# Fitting a minibinder to a Methylobacteriaceae nuclease

How can a small protein satisfy exposed backbone, greasy side chains and charges of both signs all at once? That is the problem posed by this site on a nuclease from Methylobacteriaceae. A strand needs hydrogen-bond partners, nonpolar residues need covering with the right shapes, and charged groups need compensation for any water they give up.

All structures and binding effects here come from computation rather than measurement.

The target, which may be one domain of the nuclease: MRIGCVLVLTGLTVPSGAGALDAPADVVAFAGAARHHIGERVTLDHCHLVYANEDEITCIGLSPQDADGTVRAAGKLLIRVAAAETRGRTRALAMCAGGGLGEDCEVSVSGEVFDASRSFGLGEAQLMGLREATICWPD

The starting 68-residue minibinder: EEIVQVAVDFQGHTFDFEIPKSKVNPEGIRAAFYVGKKAALARGFSEKDANAVGLAYTATLRWIKKHQ

Computed backbone of the complex, before any changes:
Amino acid sequence: MRIGCVLVLTGLTVPSGAGALDAPADVVAFAGAARHHIGERVTLDHCHLVYANEDEITCIGLSPQDADGTVRAAGKLLIRVAAAETRGRTRALAMCAGGGLGEDCEVSVSGEVFDASRSFGLGEAQLMGLREATICWPD
Amino acid sequence: EEIVQVAVDFQGHTFDFEIPKSKVNPEGIRAAFYVGKKAALARGFSEKDANAVGLAYTATLRWIKKHQ
């Protein structure tokens, strides 16, 4: 059923044409603003799945080299895959969980923004996530 | 020899790593997991969190390899 990489839930369009508000956001930029989008379904590109188990998948963002040439990993988001997405969950667990070297763990993810902090005993808005998430693999 | 610099931001901490560009290959990336994990364990992070730091470092190196 799910053809293509990403389903965009927010249908708001700008008067001048398709997609400016619907354009996929970079994980790094979005993670800093995520709490302003709680309850919204968003689609994020360049999500690097870095570990997974049956209950949790973690996505990070990678910044391009900054002025000193450093590449930075930041923008952590928790991904709770929708129950119906058994294939995506299984693939993430198989390819991205154990420090694997799979080059296919850079994905697009669509899901509803939520504050995951309480699930981990953290203060408000310290860990944001996407729930009911769908993973779109680039192959 | 050119050195690749990586920073991992995790739970308010920054981990800085360096690796020769010539070692940004499958074997070197596998070894980097343990470098990252050990760095986090040394700072008192749990096994699970240290694994996450190791994975973030290797994901970064894979991205660097893909874009070079």

The binder's first strand pairs with the target's backbone at Val71 and Ala73, while its second helix lies across target Val50, Tyr51 and Leu62. Each variant is made from, and compared with, the best design so far, called the parent.

## Q5N/T60Y

Problem: True or false: Q5N/T60Y would cost the binder some of its binding.

Solution: True, binding is predicted to drop. In the parent, binder Gln5 on the first strand touches target Thr70, and binder Thr60 on the second helix rests against target Leu62 and Val71. The variant has no reliable pose, and the effects of shortening one side chain and enlarging the other cannot be separated.

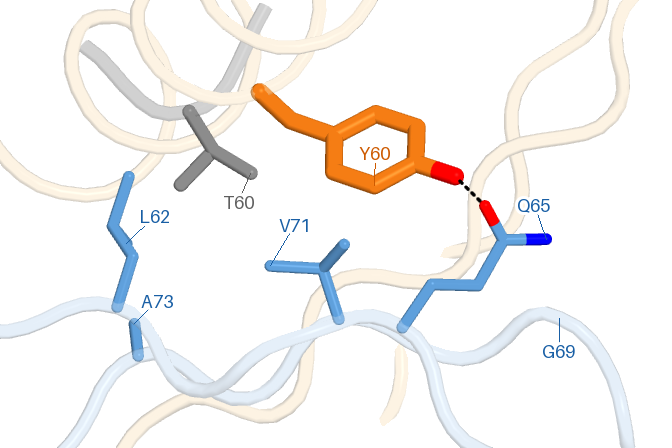
T60Y near target Leu62, Val71 and Ala73, with the old side chain gray, the new one orange and target residues blue. Dashes in these pictures mark polar contacts in a single prediction; some don't hold up in repeat predictions, and the text doesn't count them.

## L55W/T60N

Problem: Does L55W/T60N affect how the binder binds?

Solution: It seems to: predicted binding weakens. Binder Leu55, on the second helix, originally covers target Val50, Tyr51 and Gly98. The new pose is uncertain, but tryptophan may fit poorly there, or the polar amide of binder Asn60 may be ill suited to its nonpolar neighbors.

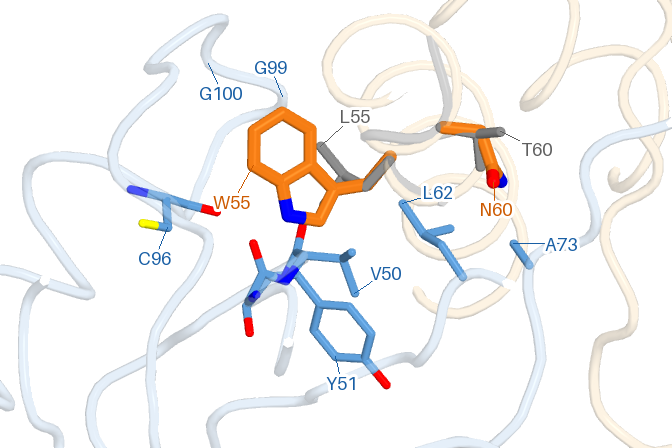
L55W/T60N overlaid on the parent's pose, near target Val50, Tyr51 and Leu62.

## A7E/T14W

Problem: Relative to the parent, is A7E/T14W a tighter or a looser binder?

Solution: Looser, by prediction. Binder Ala7 makes backbone hydrogen bonds to target Val71 and Ala73 and lies against Arg72, which binder Thr14 grazes from the second strand. Larger side chains might disturb the strand pairing, though no dependable pose confirms this.

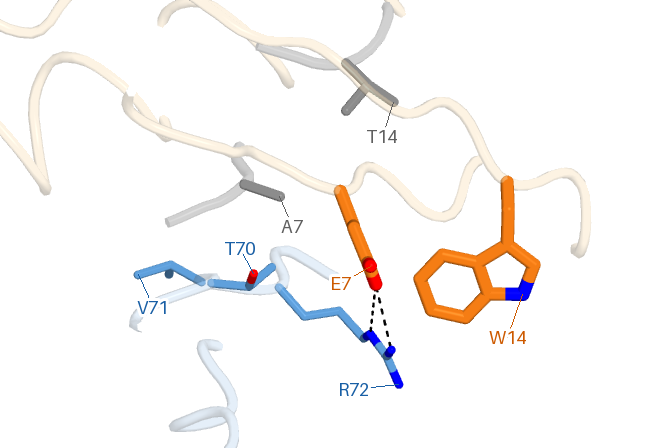
A7E/T14W beside target Thr70, Val71 and Arg72.

## I29M/R62T

Problem: Choose one label for I29M/R62T: beneficial, detrimental or neutral.

Solution: Neutral in the model, so the parent stays. Binder Ile29, in the first helix, has no steady target contact. Binder Arg62, in the second, hydrogen-bonds to the backbone of target Gly100 and touches Leu101. The variant's placement is unresolved, but arginine's long reach appears dispensable.

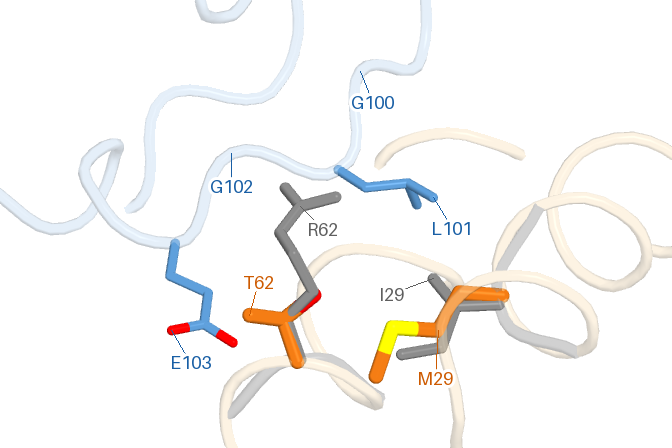
I29M/R62T overlaid on the parent's pose, near target Gly100 and Leu101.

## A7G/D9Y

Problem: Suppose A7G/D9Y were introduced. What would happen to binding?

Solution: It is predicted to weaken. Binder Asp9 forms a salt bridge with target Arg72 and a backbone hydrogen bond with Ala73. Tyrosine removes the charge, while glycine at binder position 7 removes a methyl group and may loosen the strand. Without a trustworthy pose, either edit could be responsible.

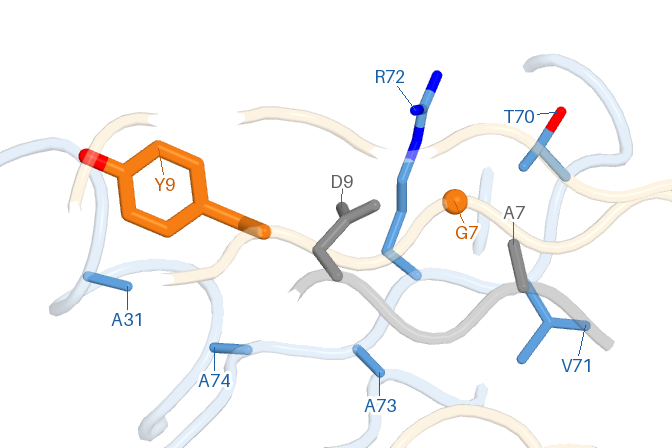
A7G/D9Y along target Val71, Arg72, Ala73 and Ala74.

## P26F/T60W

Problem: True or false: P26F/T60W would reduce binding.

Solution: True, the model predicts a loss. Binder Pro26, in the first helix, only brushes target Leu101, whereas binder Thr60 sits directly against target Leu62 and Val71. A poorly fitting tryptophan is plausible, but the pose is unsettled and the proline edit may contribute.

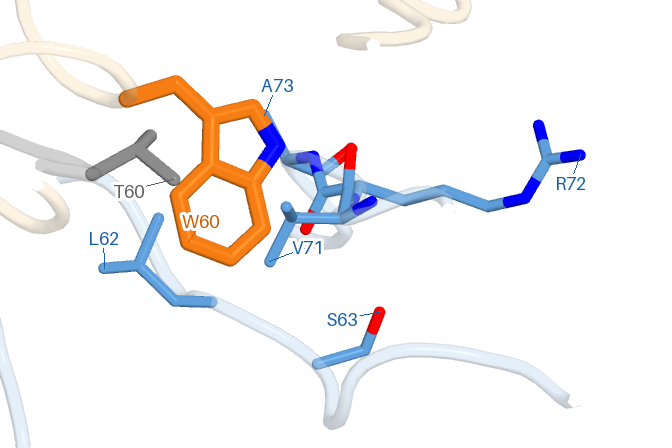
T60W near target Leu62, Val71 and Ala73.

## L55F/T60M

Problem: Say whether L55F/T60M affects binding.

Solution: It appears to: computed binding falls. Both new side chains are hydrophobic, like the target surface under binder Leu55 and Thr60, yet no convincing pose emerges. This suggests that shape matters here as well as greasiness.

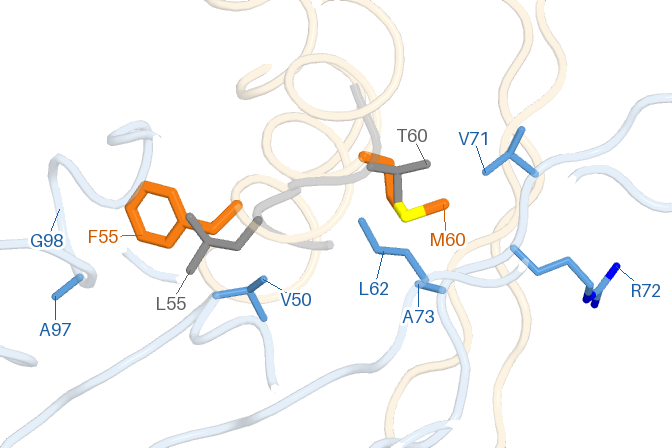
L55F/T60M near target Val50, Leu62, Val71 and Gly98.

## T60Y

Problem: Does T60Y alone bind more tightly or more loosely than the parent?

Solution: More loosely, the model predicts. This variant isolates binder position 60. Its pose is uncertain, but one reading fits every replacement so far: target Leu62 and Val71 prefer threonine's compact, branched shape to a ring, a longer chain or an amide.

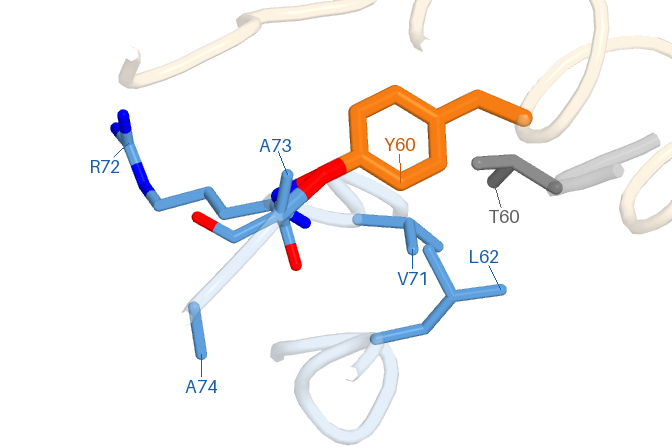
T60Y beside target Leu62, Val71, Arg72 and Ala73.

## K48R/A59E

Problem: Is K48R/A59E beneficial, detrimental or neutral?

Solution: Neutral by prediction, and neither edit is kept. Both second-helix positions start with only faint contacts. Binder Arg48 now forms a salt bridge with target Glu56, and binder Glu59 meets target Val50, but binder Lys66 loses its bridge to target Glu106. The gains may be offset by that loss or by placing a charge against valine.

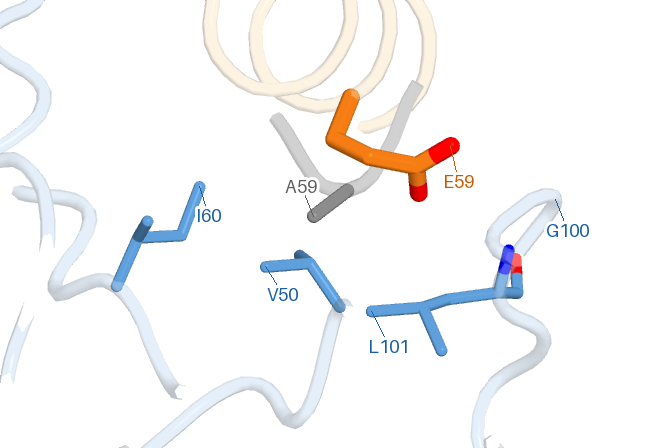
A59E near target Val50, Ile60 and Leu101.

## T60W/R62F

Problem: Suppose the binder carried T60W/R62F. How would binding respond?

Solution: It is expected to weaken. Phenylalanine cannot make binder Arg62's side-chain hydrogen bond to target Gly100, and tryptophan is far bulkier than binder Thr60. No reliable pose is available. The earlier variants point toward position 60, though this pair does not isolate it.

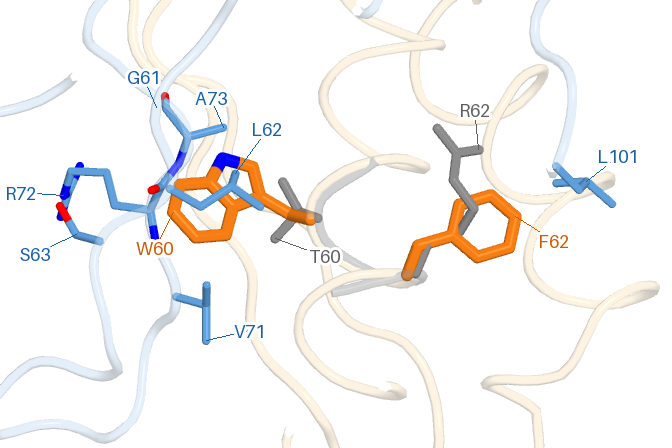
T60W/R62F overlaid on the parent's pose, near target Leu62, Val71 and Leu101.

## K66I

Problem: True or false: K66I would cost the binder some binding.

Solution: False; predicted binding is retained, and the parent stays. Near the end of the second helix, binder Lys66 trades its salt bridge with target Glu106 for a glancing isoleucine contact with Leu101. Binder Trp63 also loses touch with target His48. Neither lost contact seems essential.

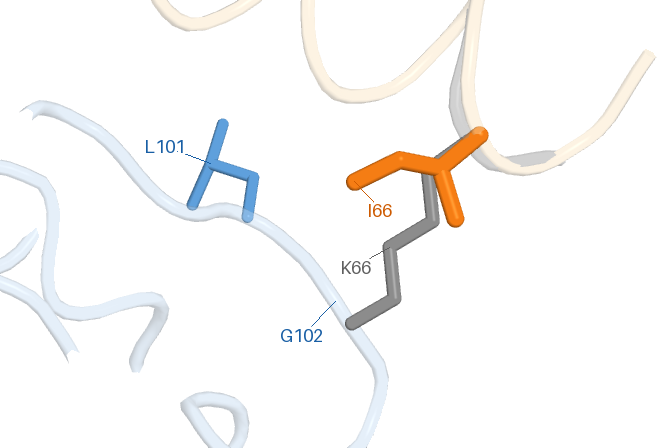
K66I near target Leu101 and Gly102, with the parent overlaid on the variant's pose.

## Q5L/I29T

Problem: Does Q5L/I29T change binding?

Solution: It doesn't appear to in the model, so neither edit is kept. Binder Leu5 preserves glutamine's contact with target Thr70 and its backbone hydrogen bond to Val71, which needs no particular side chain. Binder position 29 still lacks a steady partner, and binder Lys66 loses its bridge to target Glu106.

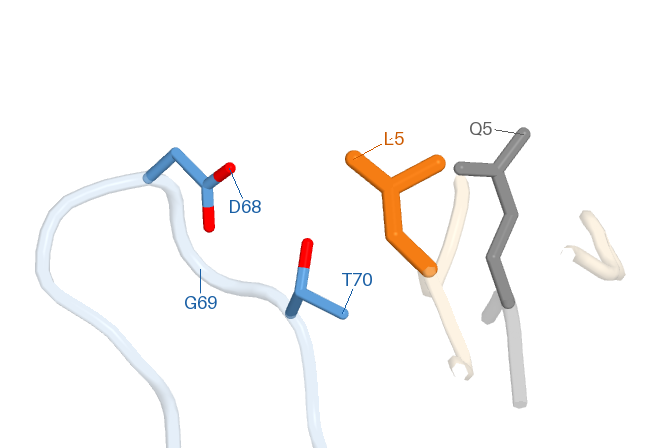
Q5L beside target Asp68, Gly69 and Thr70.

## D9V/L55V

Problem: Relative to the parent, is D9V/L55V tighter or looser?

Solution: Neither; predicted affinity is about the same, and the parent stays. Valine cannot keep binder Asp9's salt bridge to target Arg72, and it has less reach than binder Leu55 toward target Tyr51. Its preference for strands might compensate at position 9, but the pose is too uncertain to tell.

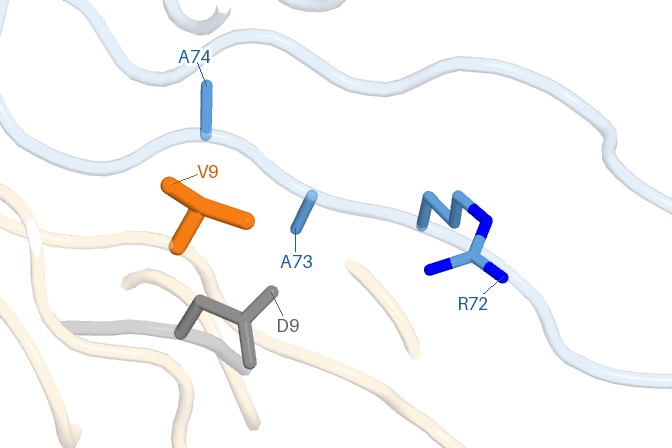
D9V beside target Arg72, Ala73 and Ala74.

## Q5K

Problem: Choose one label for Q5K: beneficial, detrimental or neutral.

Solution: Beneficial by prediction, and this variant becomes the parent. Binder Lys5 keeps the contact with target Thr70 and the backbone bond to Val71, while binder Lys66 loses its bridge to target Glu106. These contacts do not explain the gain. Attraction to nearby target Asp68 is possible, although no salt bridge to it appears.

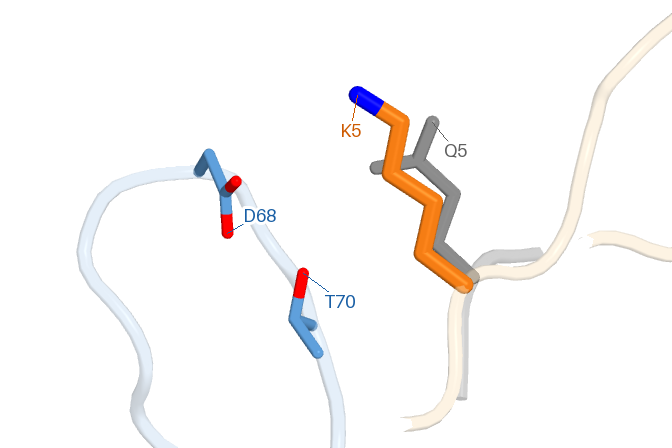
Q5K near target Asp68 and Thr70.

## V6A/H67N

Problem: Suppose V6A/H67N were added. What would happen to binding?

Solution: It would probably weaken, according to the model. Binder position 6 skims target Thr70 and Val71 before and after, and binder position 67 loses a faint contact with target Glu106. Elsewhere, binder Leu55, Arg62 and Lys66 regain contacts with target Val50, Leu101 and Glu106, respectively, but binder Thr60 leaves target Leu62. Losing the strand-favoring valine may unsettle this central packing, though neither edit is tested alone.

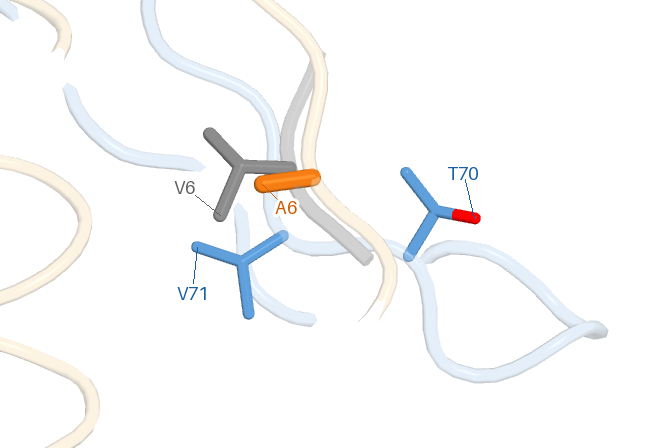
V6A beside target Thr70 and Val71.

## L55Y/A56D

Problem: True or false: L55Y/A56D would sacrifice some binding.

Solution: False; predicted binding improves greatly, and both edits join Q5K in the parent. Binder Tyr55 covers target Tyr51 and Gly98, as leucine does, but with a broad aromatic face. Binder Ala56 hardly reaches target Ile60 and Ala73, whereas aspartate there forms a salt bridge with target Lys76. Binder Phe10 also settles against that lysine. The new charge pair is an attractive explanation, but the gain belongs to the two edits together.

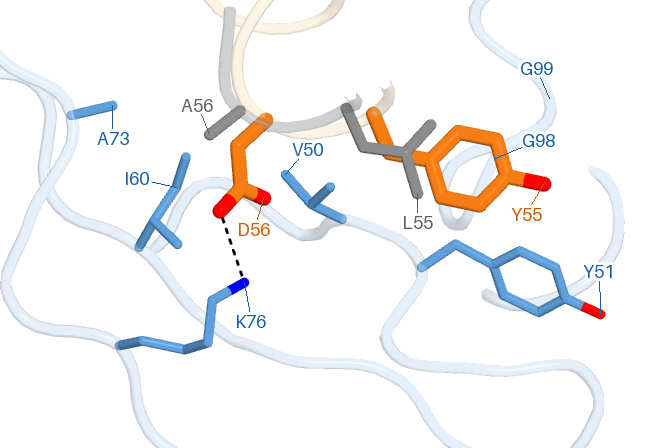
L55Y/A56D near target Tyr51, Ile60, Lys76 and Gly98.

## D49L/R62L

Problem: Say whether D49L/R62L affects binding.

Solution: It seems to: modelled binding improves, and both edits are carried forward. Binder Asp49, on the second helix, has no steady partner, but leucine there reaches target Phe120 and Leu122. At binder position 62, leucine exchanges arginine's contacts with target Gly100 for one with Ala97. Binder Phe10 gains target Leu127, and binder Lys48 gains a salt bridge to target Glu56 and a hydrogen bond to the backbone of Ser119. Added nonpolar burial and these polar contacts may both help.

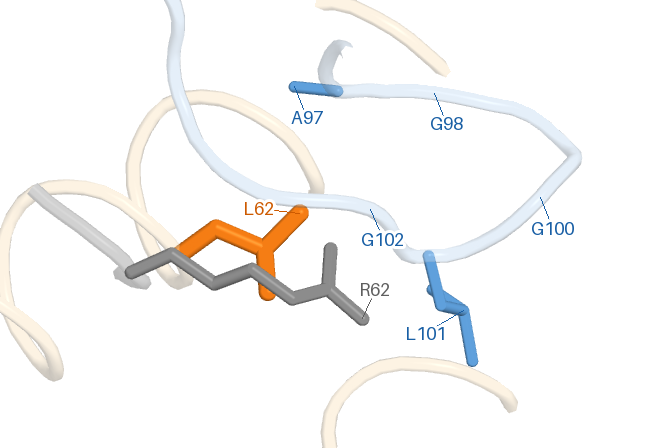
R62L near target Ala97, Gly100 and Leu101.

## P26I/L62Y

Problem: Is P26I/L62Y a tighter or a looser binder than the parent?

Solution: Neither; computed affinity roughly matches, so the parent stays. Binder position 26 loses its faint contact with target Leu101, and binder Tyr62 lies against target Gly102 instead of Ala97. This target loop seems to accept quite different side chains.

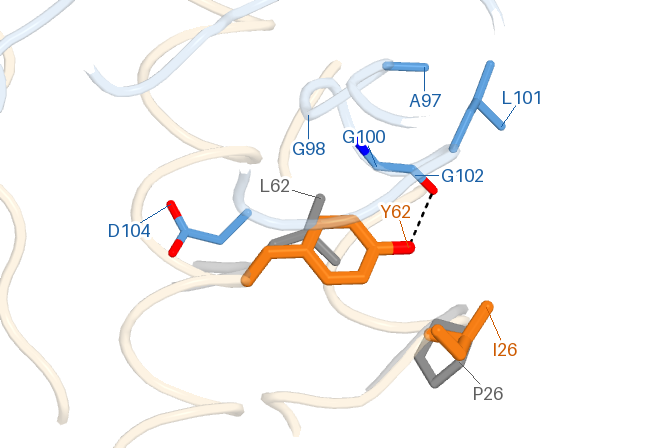
P26I/L62Y near target Ala97, Leu101 and Gly102.

## Q5K/D49L/L55Y/A56D/R62L

The best design overall carries these five edits. It is predicted to bind far better than the start, with a confidently modelled interface.

Its sequence: EEIVKVAVDFQGHTFDFEIPKSKVNPEGIRAAFYVGKKAALARGFSEKLANAVGYDYTATLLWIKKHQ

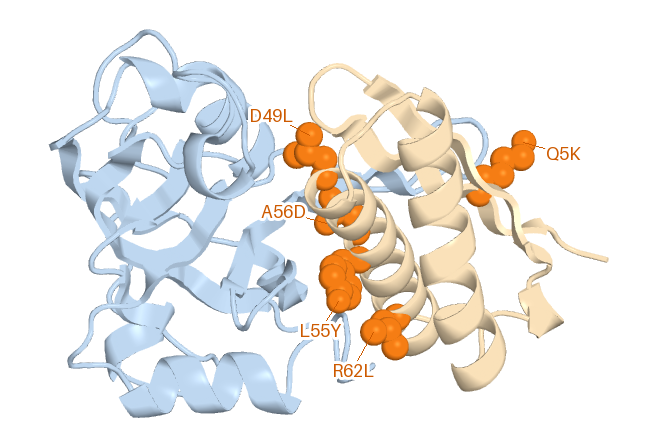
The whole final complex, with the target pale blue, the binder pale orange and side chains that differ from the start as orange spheres.

## What this target wants from a binder

The predictions favor a binder strand whose positions 5, 7 and 9 pair with the backbone of target Val71 and Ala73. Lysine is preferred at 5, and alanine is the safest choice at 7, where variants carrying glutamate or glycine fare worse. Binder Asp9 pairs with target Arg72, though its charge may be dispensable.

On the second helix, they favor compact Thr60 against target Leu62 and Val71, with binder Trp63 and Ile64 completing that nonpolar patch. The largest predicted gain combines an aromatic residue at binder position 55, over target Tyr51 and Gly98, with an acid at binder position 56, facing target Lys76. Binder Leu49 and Phe10 extend the nonpolar cover to target Phe120, Leu122 and Leu127, and binder Lys48 supplies a positive partner for target Glu56.

Binder positions 29, 62 and 66 look tolerant. The predictions argue most consistently against replacing binder Thr60 with an aromatic residue, methionine or asparagine, and they suggest caution about giving up its packing for a salt bridge at the edge of the interface.